# Designing a minibinder against RhaR

A surface that mixes oily and charged side chains makes conflicting demands: a binder has to cover the leucines and phenylalanines without stranding the neighboring charges away from water. That was the problem posed by this site on RhaR, the bacterial transcriptional activator of the L-rhamnose operon. Every structure and outcome here was computed, and none was measured.

The target sequence: MLRETLIYASLVKLMTRHGRTAPQADQPLSALRPLLLVKEFLDDFPQADVSLEELAQLAGLSPFHLVRTFQKQFGLPPHAYQIQARLRLAKTLLKQGVSISETAQECGFHDQSHLHRHFKKALGITPKQYARP

The starting design, an 81-residue minibinder: MSESLRRLIRILRERRDELTSDEILELIEEFLRSEGYQVKRTLDGEVLFAYKNGRGLAFAVPNDESFEAVVSFFEEEERKQ

Computed backbone of the complex, before any changes:
Amino acid sequence: MLRETLIYASLVKLMTRHGRTAPQADQPLSALRPLLLVKEFLDDFPQADVSLEELAQLAGLSPFHLVRTFQKQFGLPPHAYQIQARLRLAKTLLKQGVSISETAQECGFHDQSHLHRHFKKALGITPKQYARP
Amino acid sequence: MSESLRRLIRILRERRDELTSDEILELIEEFLRSEGYQVKRTLDGEVLFAYKNGRGLAFAVPNDESFEAVVSFFEEEERKQ
């Protein structure tokens, strides 16, 4: 499968993140906008196969800066956050009766084993056990 | 080649002064949905996300520079067809 690319087709900059010259040590909300863009993208499309570089580009940050600030703000780095979002989708699909194989594919896991490892690590049971009535 | 893509580009270029940022995003959203993308706005409505077959896109048009970047993106997509 071809790797998909997050394409940011505009020069969106957070206008309040640094102003021009003013000190902005206490602008946490304007500094949050790029992190929220990444978070909302991952919440909306957890299945997307995006690299850290692409997420950093969406945020207008270096990859190192994105990982550090995202983790500080949300408690985990972007890749771990995406796995959580994929698992939330997986739980919904499993309860709707979608097969484990289809669930893995729709959530963006490489295969059932990839889903199984993450699902069991996070929830303590397998996807098959979770899907039982 | 998509005539709906050419129509989108024409509307954006010819009617720029008549369109708000929200209306521009609505036109883009309608086009992308017609091309099979799943489309979502951020909670503040200022950024449009789209997804198809693993490909993710993000659009915002807060100013003239971003407008030019967005229209140029679509013009480049037209040339690739």

At the start, the binder's Phe49, on strand 2, lay against target Leu37, Glu40, Phe41 and Phe45. Binder Tyr51, Gln38 and Lys40 also met target Phe45, while binder Asp44 and Glu46 formed salt bridges with target Arg33. A script chose the mutations, all in the binder, and each mutant was built on the running best and compared with it.

Mutant 1. T42S removed a methyl group from a strand 1 threonine that rested against target Glu40. Predicted binding was improved, and this became the running best. The serine only grazed target Leu37 and Glu40, so the gain may have come from relieving crowding beside the target helix.

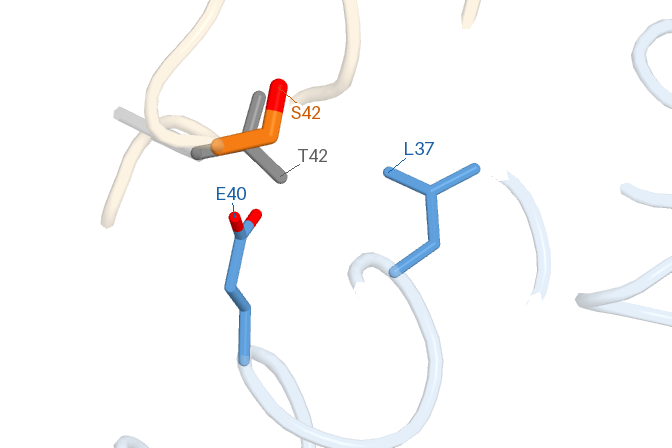
T42S beside target Leu37 and Glu40, with the old side chain in gray, the new one in orange and target residues in blue. The close-ups each come from a single predicted structure, whose polar contacts are dashed; a bond that most other predictions lack is treated as absent in the text.

Mutant 2. G54H and G56E gave side chains to two glycines. The binder's loop residue Gly54 brushed target Glu4, Thr5, Ala48 and Asp49, and Gly56, on strand 3, shared a backbone hydrogen bond with target Ile7. The pair was expected to reduce affinity sharply and was dropped. No reliable binding mode emerged. A glutamate may not fit where the backbones meet, although the histidine could also have contributed.

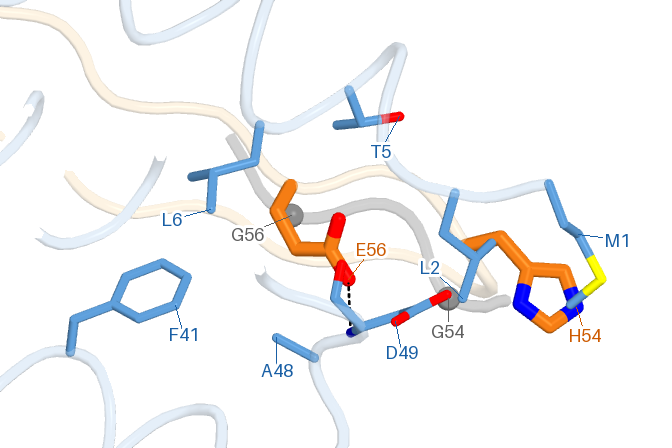
G56E and G54H near target Thr5, Leu6, Phe41, Ala48 and Asp49.

Mutant 3. Y51F, R55K, L57V and F59S came together. Binder Tyr51 lay against target Phe45, Gln47 and Ala48, while the three strand 3 residues lightly touched target Glu4 and Thr5 (position 55), Leu6, Ile7 and Phe41 (57), and Ser10 (59). Predicted binding fell steeply, and the set was discarded. The binder could not be placed with confidence, perhaps because shrinking two hydrophobic side chains undermined its sheet.

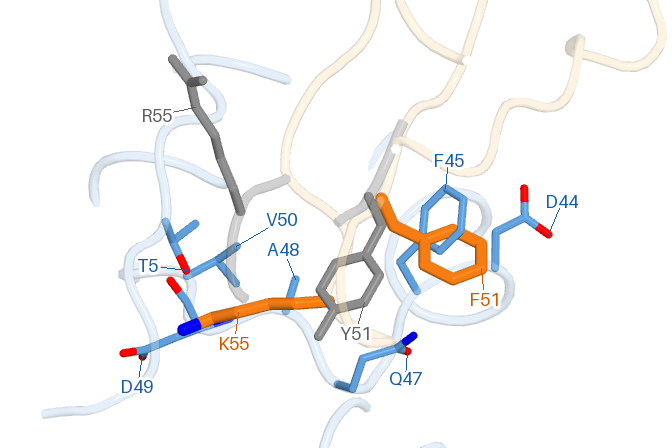
Y51F and R55K laid onto the earlier pose, near target Thr5, Phe45, Gln47 and Ala48.

Mutant 4. This one combined K40R, R55K, F59Y and A60L. Binder Lys40 leaned on target Asp44 and Phe45, Arg55 skimmed target Glu4 and Thr5, Phe59 and Ala60 were near target Ser10, and Ala60 also grazed target Leu14. Predicted binding was reduced, so none was kept. The binder moved: its Arg40 held the old partners and Tyr59 reached target Leu14 and Leu58, but Leu60 found no lasting contact. Extra bulk at 59 and 60 may have forced a poorer fit.

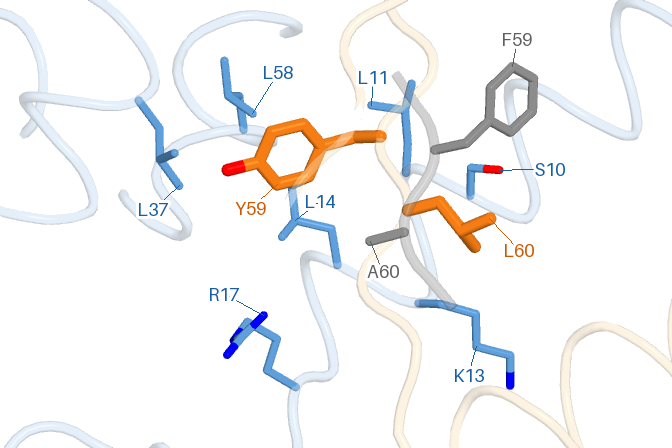
F59Y and A60L with target Ser10, Leu11, Leu14 and Leu58.

Mutant 5. The mutations were K40G, E46P, G56M and E65Q. Binder Lys40 met target Asp44 and Phe45, and Gly56 was hydrogen-bonded to the backbone of target Ile7; neither glutamate had a consistent partner in this model. A large loss of affinity was predicted, with no dependable pose, and the running best stood. Filling position 56 was again a suspect, but so was removing the side chain at 40.

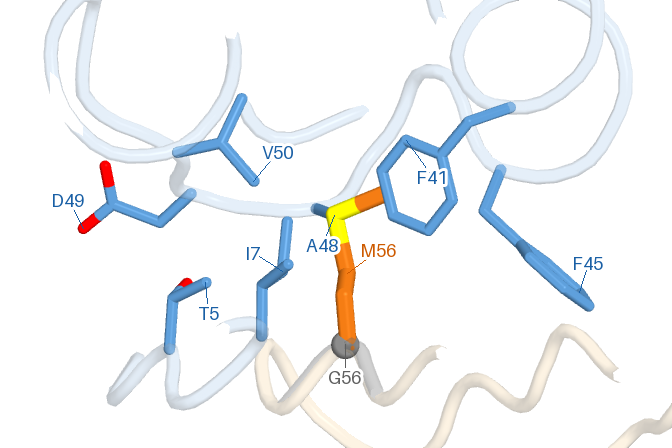
G56M laid onto the earlier pose, among target Thr5, Ile7, Phe41 and Ala48.

Mutant 6. G54K replaced the loop glycine near target Glu4, Thr5, Ala48 and Asp49, and E78L changed a helix 3 residue with no regular target contact. Together they were expected to enhance affinity, and both were carried forward. Binder Lys54 lay against target Glu4 and made a backbone hydrogen bond with target Asp49, while Leu78 stayed out of contact. A positive charge plausibly suited these acidic neighbors, though the lysine was not tested alone.

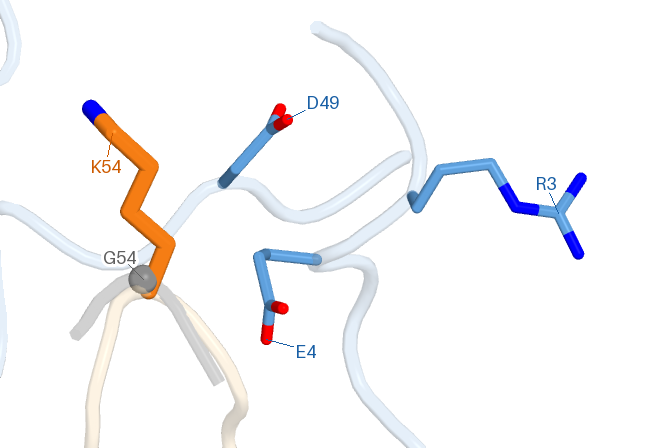
G54K with target Arg3, Glu4 and Asp49.

Mutant 7. F49Y added a hydroxyl to the binder ring that sat against target Glu40, Phe41 and Phe45. Predicted binding was greatly reduced, and phenylalanine stayed. Yet the tyrosine kept those contacts, reached target Leu58, and hydrogen-bonded to target Glu40 and the backbone of target Leu37. The contacts alone did not explain the loss. Possibly the new bonds failed to repay the cost of taking a hydroxyl out of water and fitting it into a snug, oily site.

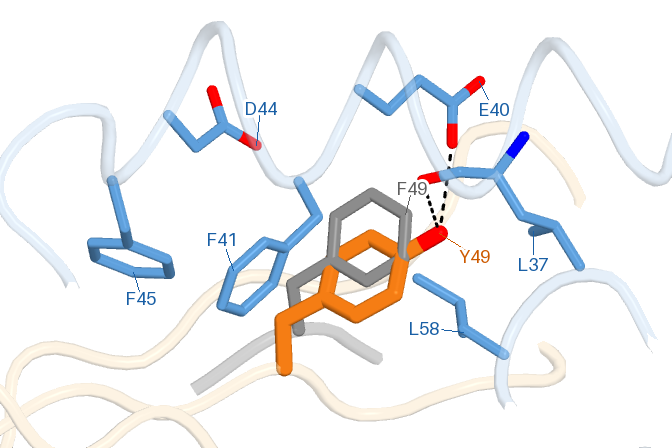
F49Y among target Leu37, Glu40, Phe41, Phe45 and Leu58.

Mutant 8. R55I put a branched hydrocarbon in place of a strand 3 arginine that glanced off target Thr5 and Ile7. Predicted binding was essentially unchanged, and the mutation was not adopted. The binder settled differently, with its Ile55 against target Arg3, suggesting that the arginine's charge was not essential.

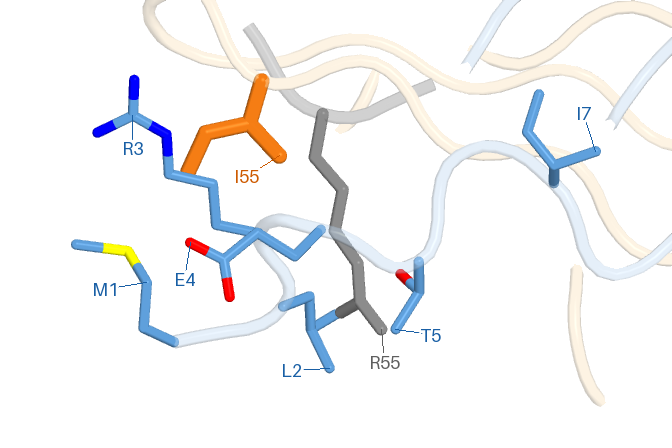
R55I beside target Arg3, Glu4, Thr5 and Ile7.

Mutant 9. L27I, L43V, E46G and P62S changed helix 2 and three loop positions. Binder Leu27 made no regular target contact, Leu43 rested on target Glu40 and hydrogen-bonded to it through its own backbone, Glu46 paired with target Arg33, and Pro62 grazed target Leu14. The set improved predicted binding and became the running best. Binder Val43 preserved both interactions with target Glu40, Ser62 brushed target Val12 and Lys13, and Gly46 gave up the salt bridge. That bridge appeared dispensable, but the contacts did not reveal the source of the gain.

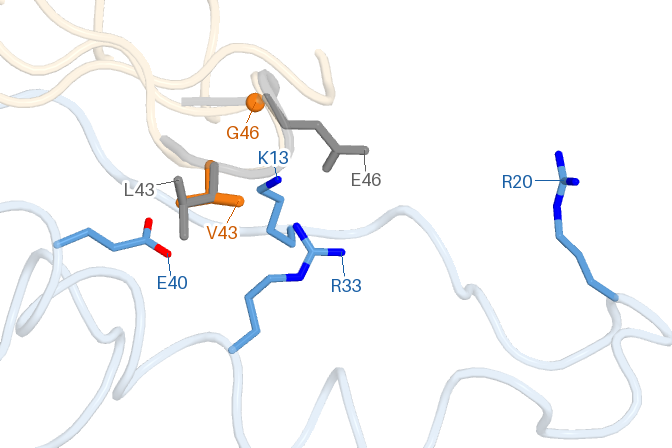
L43V and E46G near target Arg33 and Glu40.

Mutant 10. R41F and F49L altered neighboring strands. Binder Arg41 just reached target Asp44, while Phe49 now nestled among target Leu37, Glu40, Phe41, Phe45 and Leu58. Predicted affinity dropped heavily, and the pair was set aside. No convincing complex formed. Leucine may have lacked the broad, flat face that suited two target aromatic rings, although R41F could share the blame.

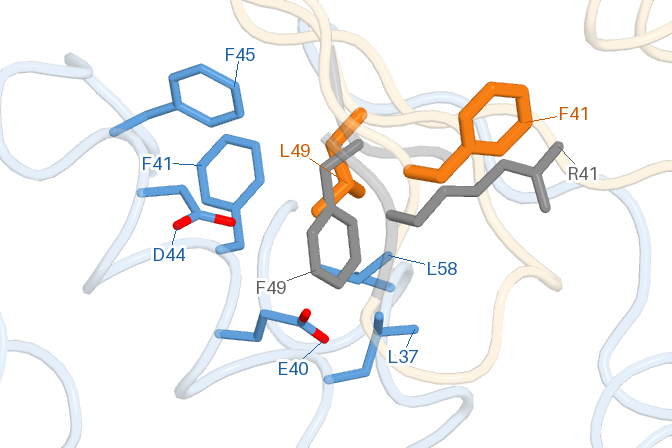
F49L and R41F with target Leu37, Phe41, Asp44 and Phe45.

Mutant 11. F49W and A60W put tryptophans at that same aromatic position and at a loop alanine lightly touching target Ser10 and Leu11. This was expected to reduce affinity severely, so neither was retained. The binder's placement became uncertain, and either large ring could have been too much for the available space.

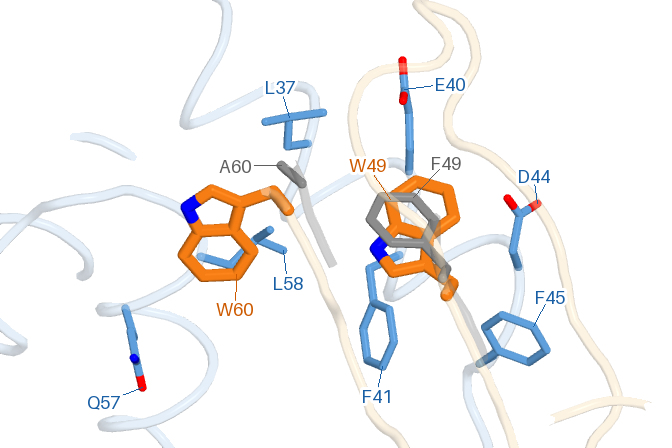
F49W and A60W with target Leu37, Phe41, Phe45 and Leu58.

Mutant 12. Next came V39I, A58S, F59V and A69P. Binder Val39 grazed target Phe45, Ala58 met target Tyr8 and shared a backbone hydrogen bond with target Ala9, Phe59 lay on target Ala9, and Ala69 brushed target Ala9 and Ser10. Predicted binding was reduced, leaving the running best in place. The binder repositioned: its Ser58 lost the hydrogen bond, and Val59 and Pro69 lost contact. Strand 3 seemed to have slipped off the target loop, and a proline may also have distorted helix 3.

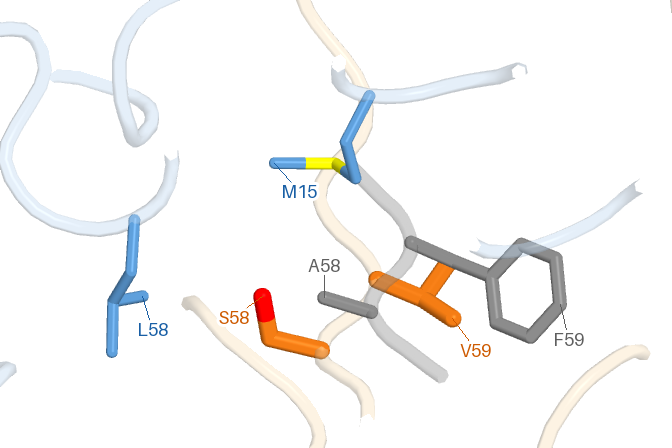
A58S and F59V near target Met15 and Leu58, with the old binder laid onto the new pose.

Mutant 13. S42T, G46E and K54G restored three starting residues, and A60F enlarged a fourth. Binder Ser42 skimmed target Leu37 and Glu40, Gly46 had no partner, Lys54 was backbone-bonded to target Asp49, and Ala60 grazed target Ser10 and Leu11. The mutant was rejected, as predicted binding was much reduced and no trustworthy pose remained. The restored residues had coexisted in the starting complex, which cast suspicion on the bulky ring at 60 without isolating it.

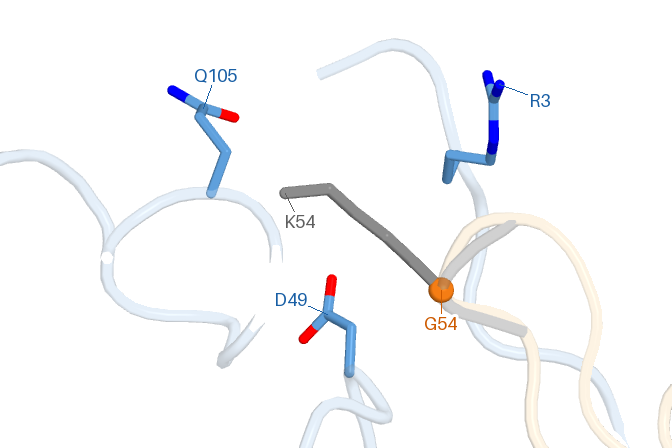
K54G laid onto the earlier pose, near target Arg3 and Asp49.

Mutant 14. R41S, V47H, E77L and K80H were made together. Binder Arg41 lightly touched target Asp44, Val47 covered target Leu37, and the two helix 3 residues had no consistent partners. A major drop in affinity was predicted, and the set was not kept. Binder His47 still met target Leu37 and gained a hydrogen bond to target Glu40. However, the binder shifted, its Val43 lost target Glu40, and its Asp44 lost target Arg33. The larger, polar histidine may have displaced that loop.

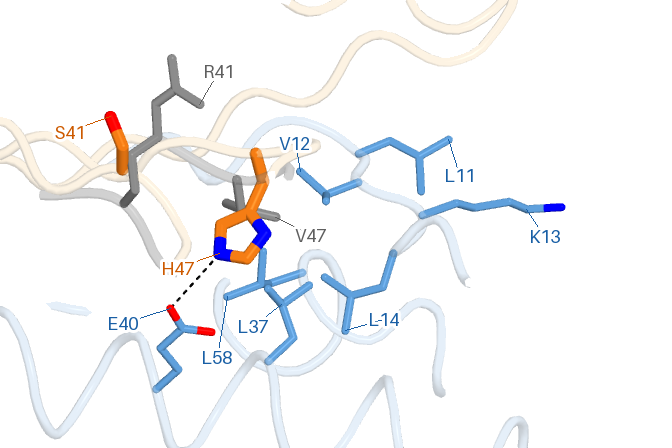
V47H and R41S with target Leu14, Leu37, Glu40 and Leu58.

Mutant 15. V61A, V70T, E77L and K80R changed a loop and helix 3. Of the old residues, only binder Val70 touched the target, faintly, at Ala9. Predicted binding was improved, and all four joined the running best. Binder Thr70 brushed target Ser10 and Arg80 brushed target Arg3, while the other two stayed out of contact. Such light touches did not account for the gain.

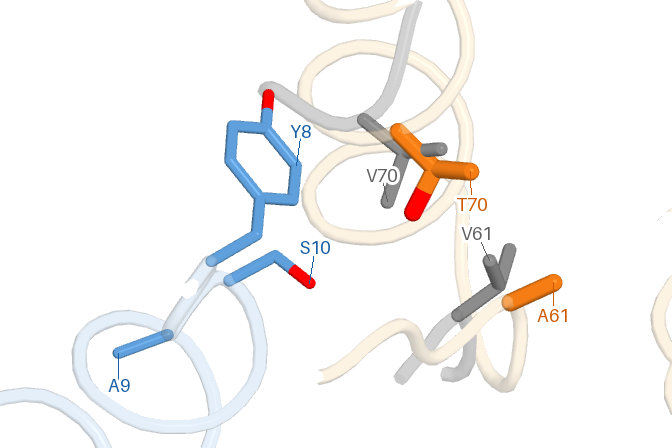
V70T and V61A near target Tyr8, Ala9 and Ser10.

Mutant 16. S42I and A50L enlarged two small strand residues. Binder Ser42 was close to target Leu37 and Glu40, and Ala50 to target Phe41 and Phe45. Predicted binding suffered badly, with no well-defined complex, and both were dropped. Crowding at 42 would agree with the earlier preference for serine over threonine, though the leucine might have clashed too.

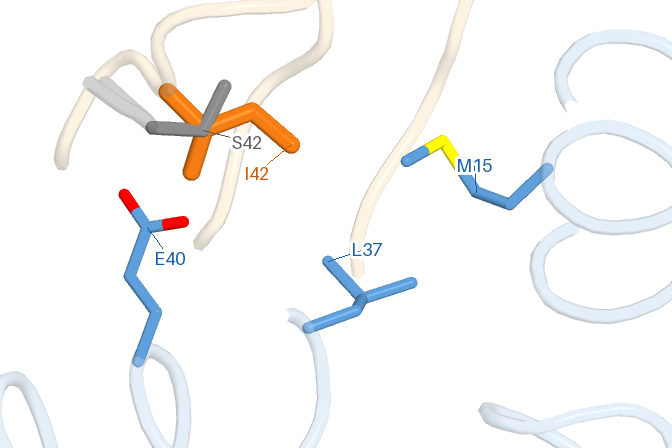
S42I with target Met15, Leu37 and Glu40.

Mutant 17. Q38F replaced a strand 1 glutamine lying on target Phe45, and A58G trimmed an alanine that skimmed target Ile7, Tyr8, Ala9 and Leu58. The pair was expected to reduce affinity greatly and was not adopted. In the altered pose, binder Phe38 only grazed target Phe45. Binder Lys40 gained a salt bridge with target Asp44 but left target Phe45, and binder Phe73 came off target Tyr8. Glycine may have loosened strand 3, though neither mutation was tested alone.

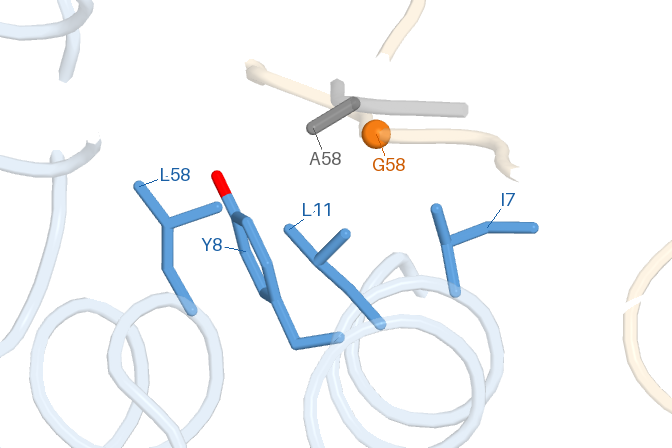
A58G with target Ile7, Tyr8, Leu11 and Leu58.

The overall best was mutant 15, which also carried the mutations of mutants 1, 6 and 9. Its predicted binding was greatly improved over the start, and its interface was modelled with confidence.

The final sequence: MSESLRRLIRILRERRDELTSDEILEIIEEFLRSEGYQVKRSVDGGVLFAYKNKRGLAFAASNDESFEATVSFFEELLRRQ

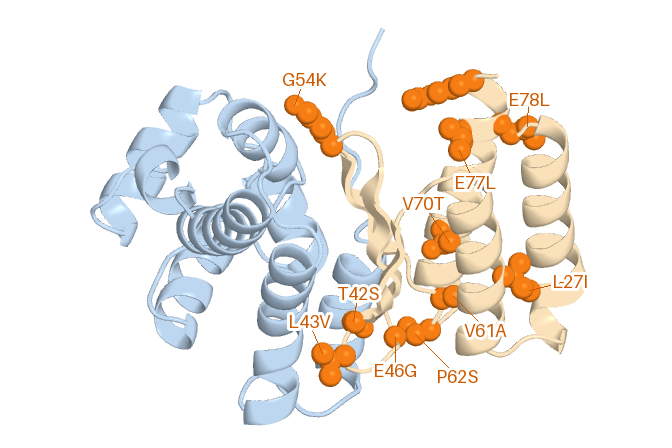
The final complex, with the target in pale blue, the binder in pale orange and side chains that differ from the start as orange spheres.

## What the predictions favor

The predictions favored a phenylalanine at binder position 49, covering target Leu37, Glu40, Phe41, Phe45 and Leu58. Around it, binder Val47 offered a compact hydrophobic group to target Leu37, while Gln38, Lys40 and Tyr51 laid longer or aromatic side chains around target Phe45.

At the edges, the favored design used the binder's Val43 backbone for target Glu40, an acidic Asp44 for target Arg33, and the Lys54 backbone for target Asp49. On helix 3, binder Glu65, Ala69 and Phe73 rested against target Lys13, Ser10 and Tyr8, respectively.

The clearest preferences, each tested alone, were serine over threonine at binder position 42 and phenylalanine over tyrosine at 49. Combined mutants argued more tentatively for keeping binder Gly56, Ala58 and Phe59, and against bulk at 50 and 60 or histidine at 47. Overall, the predictions favored a close fit over the oily patch, and extra hydrogen bonds or salt bridges did not by themselves make a better design.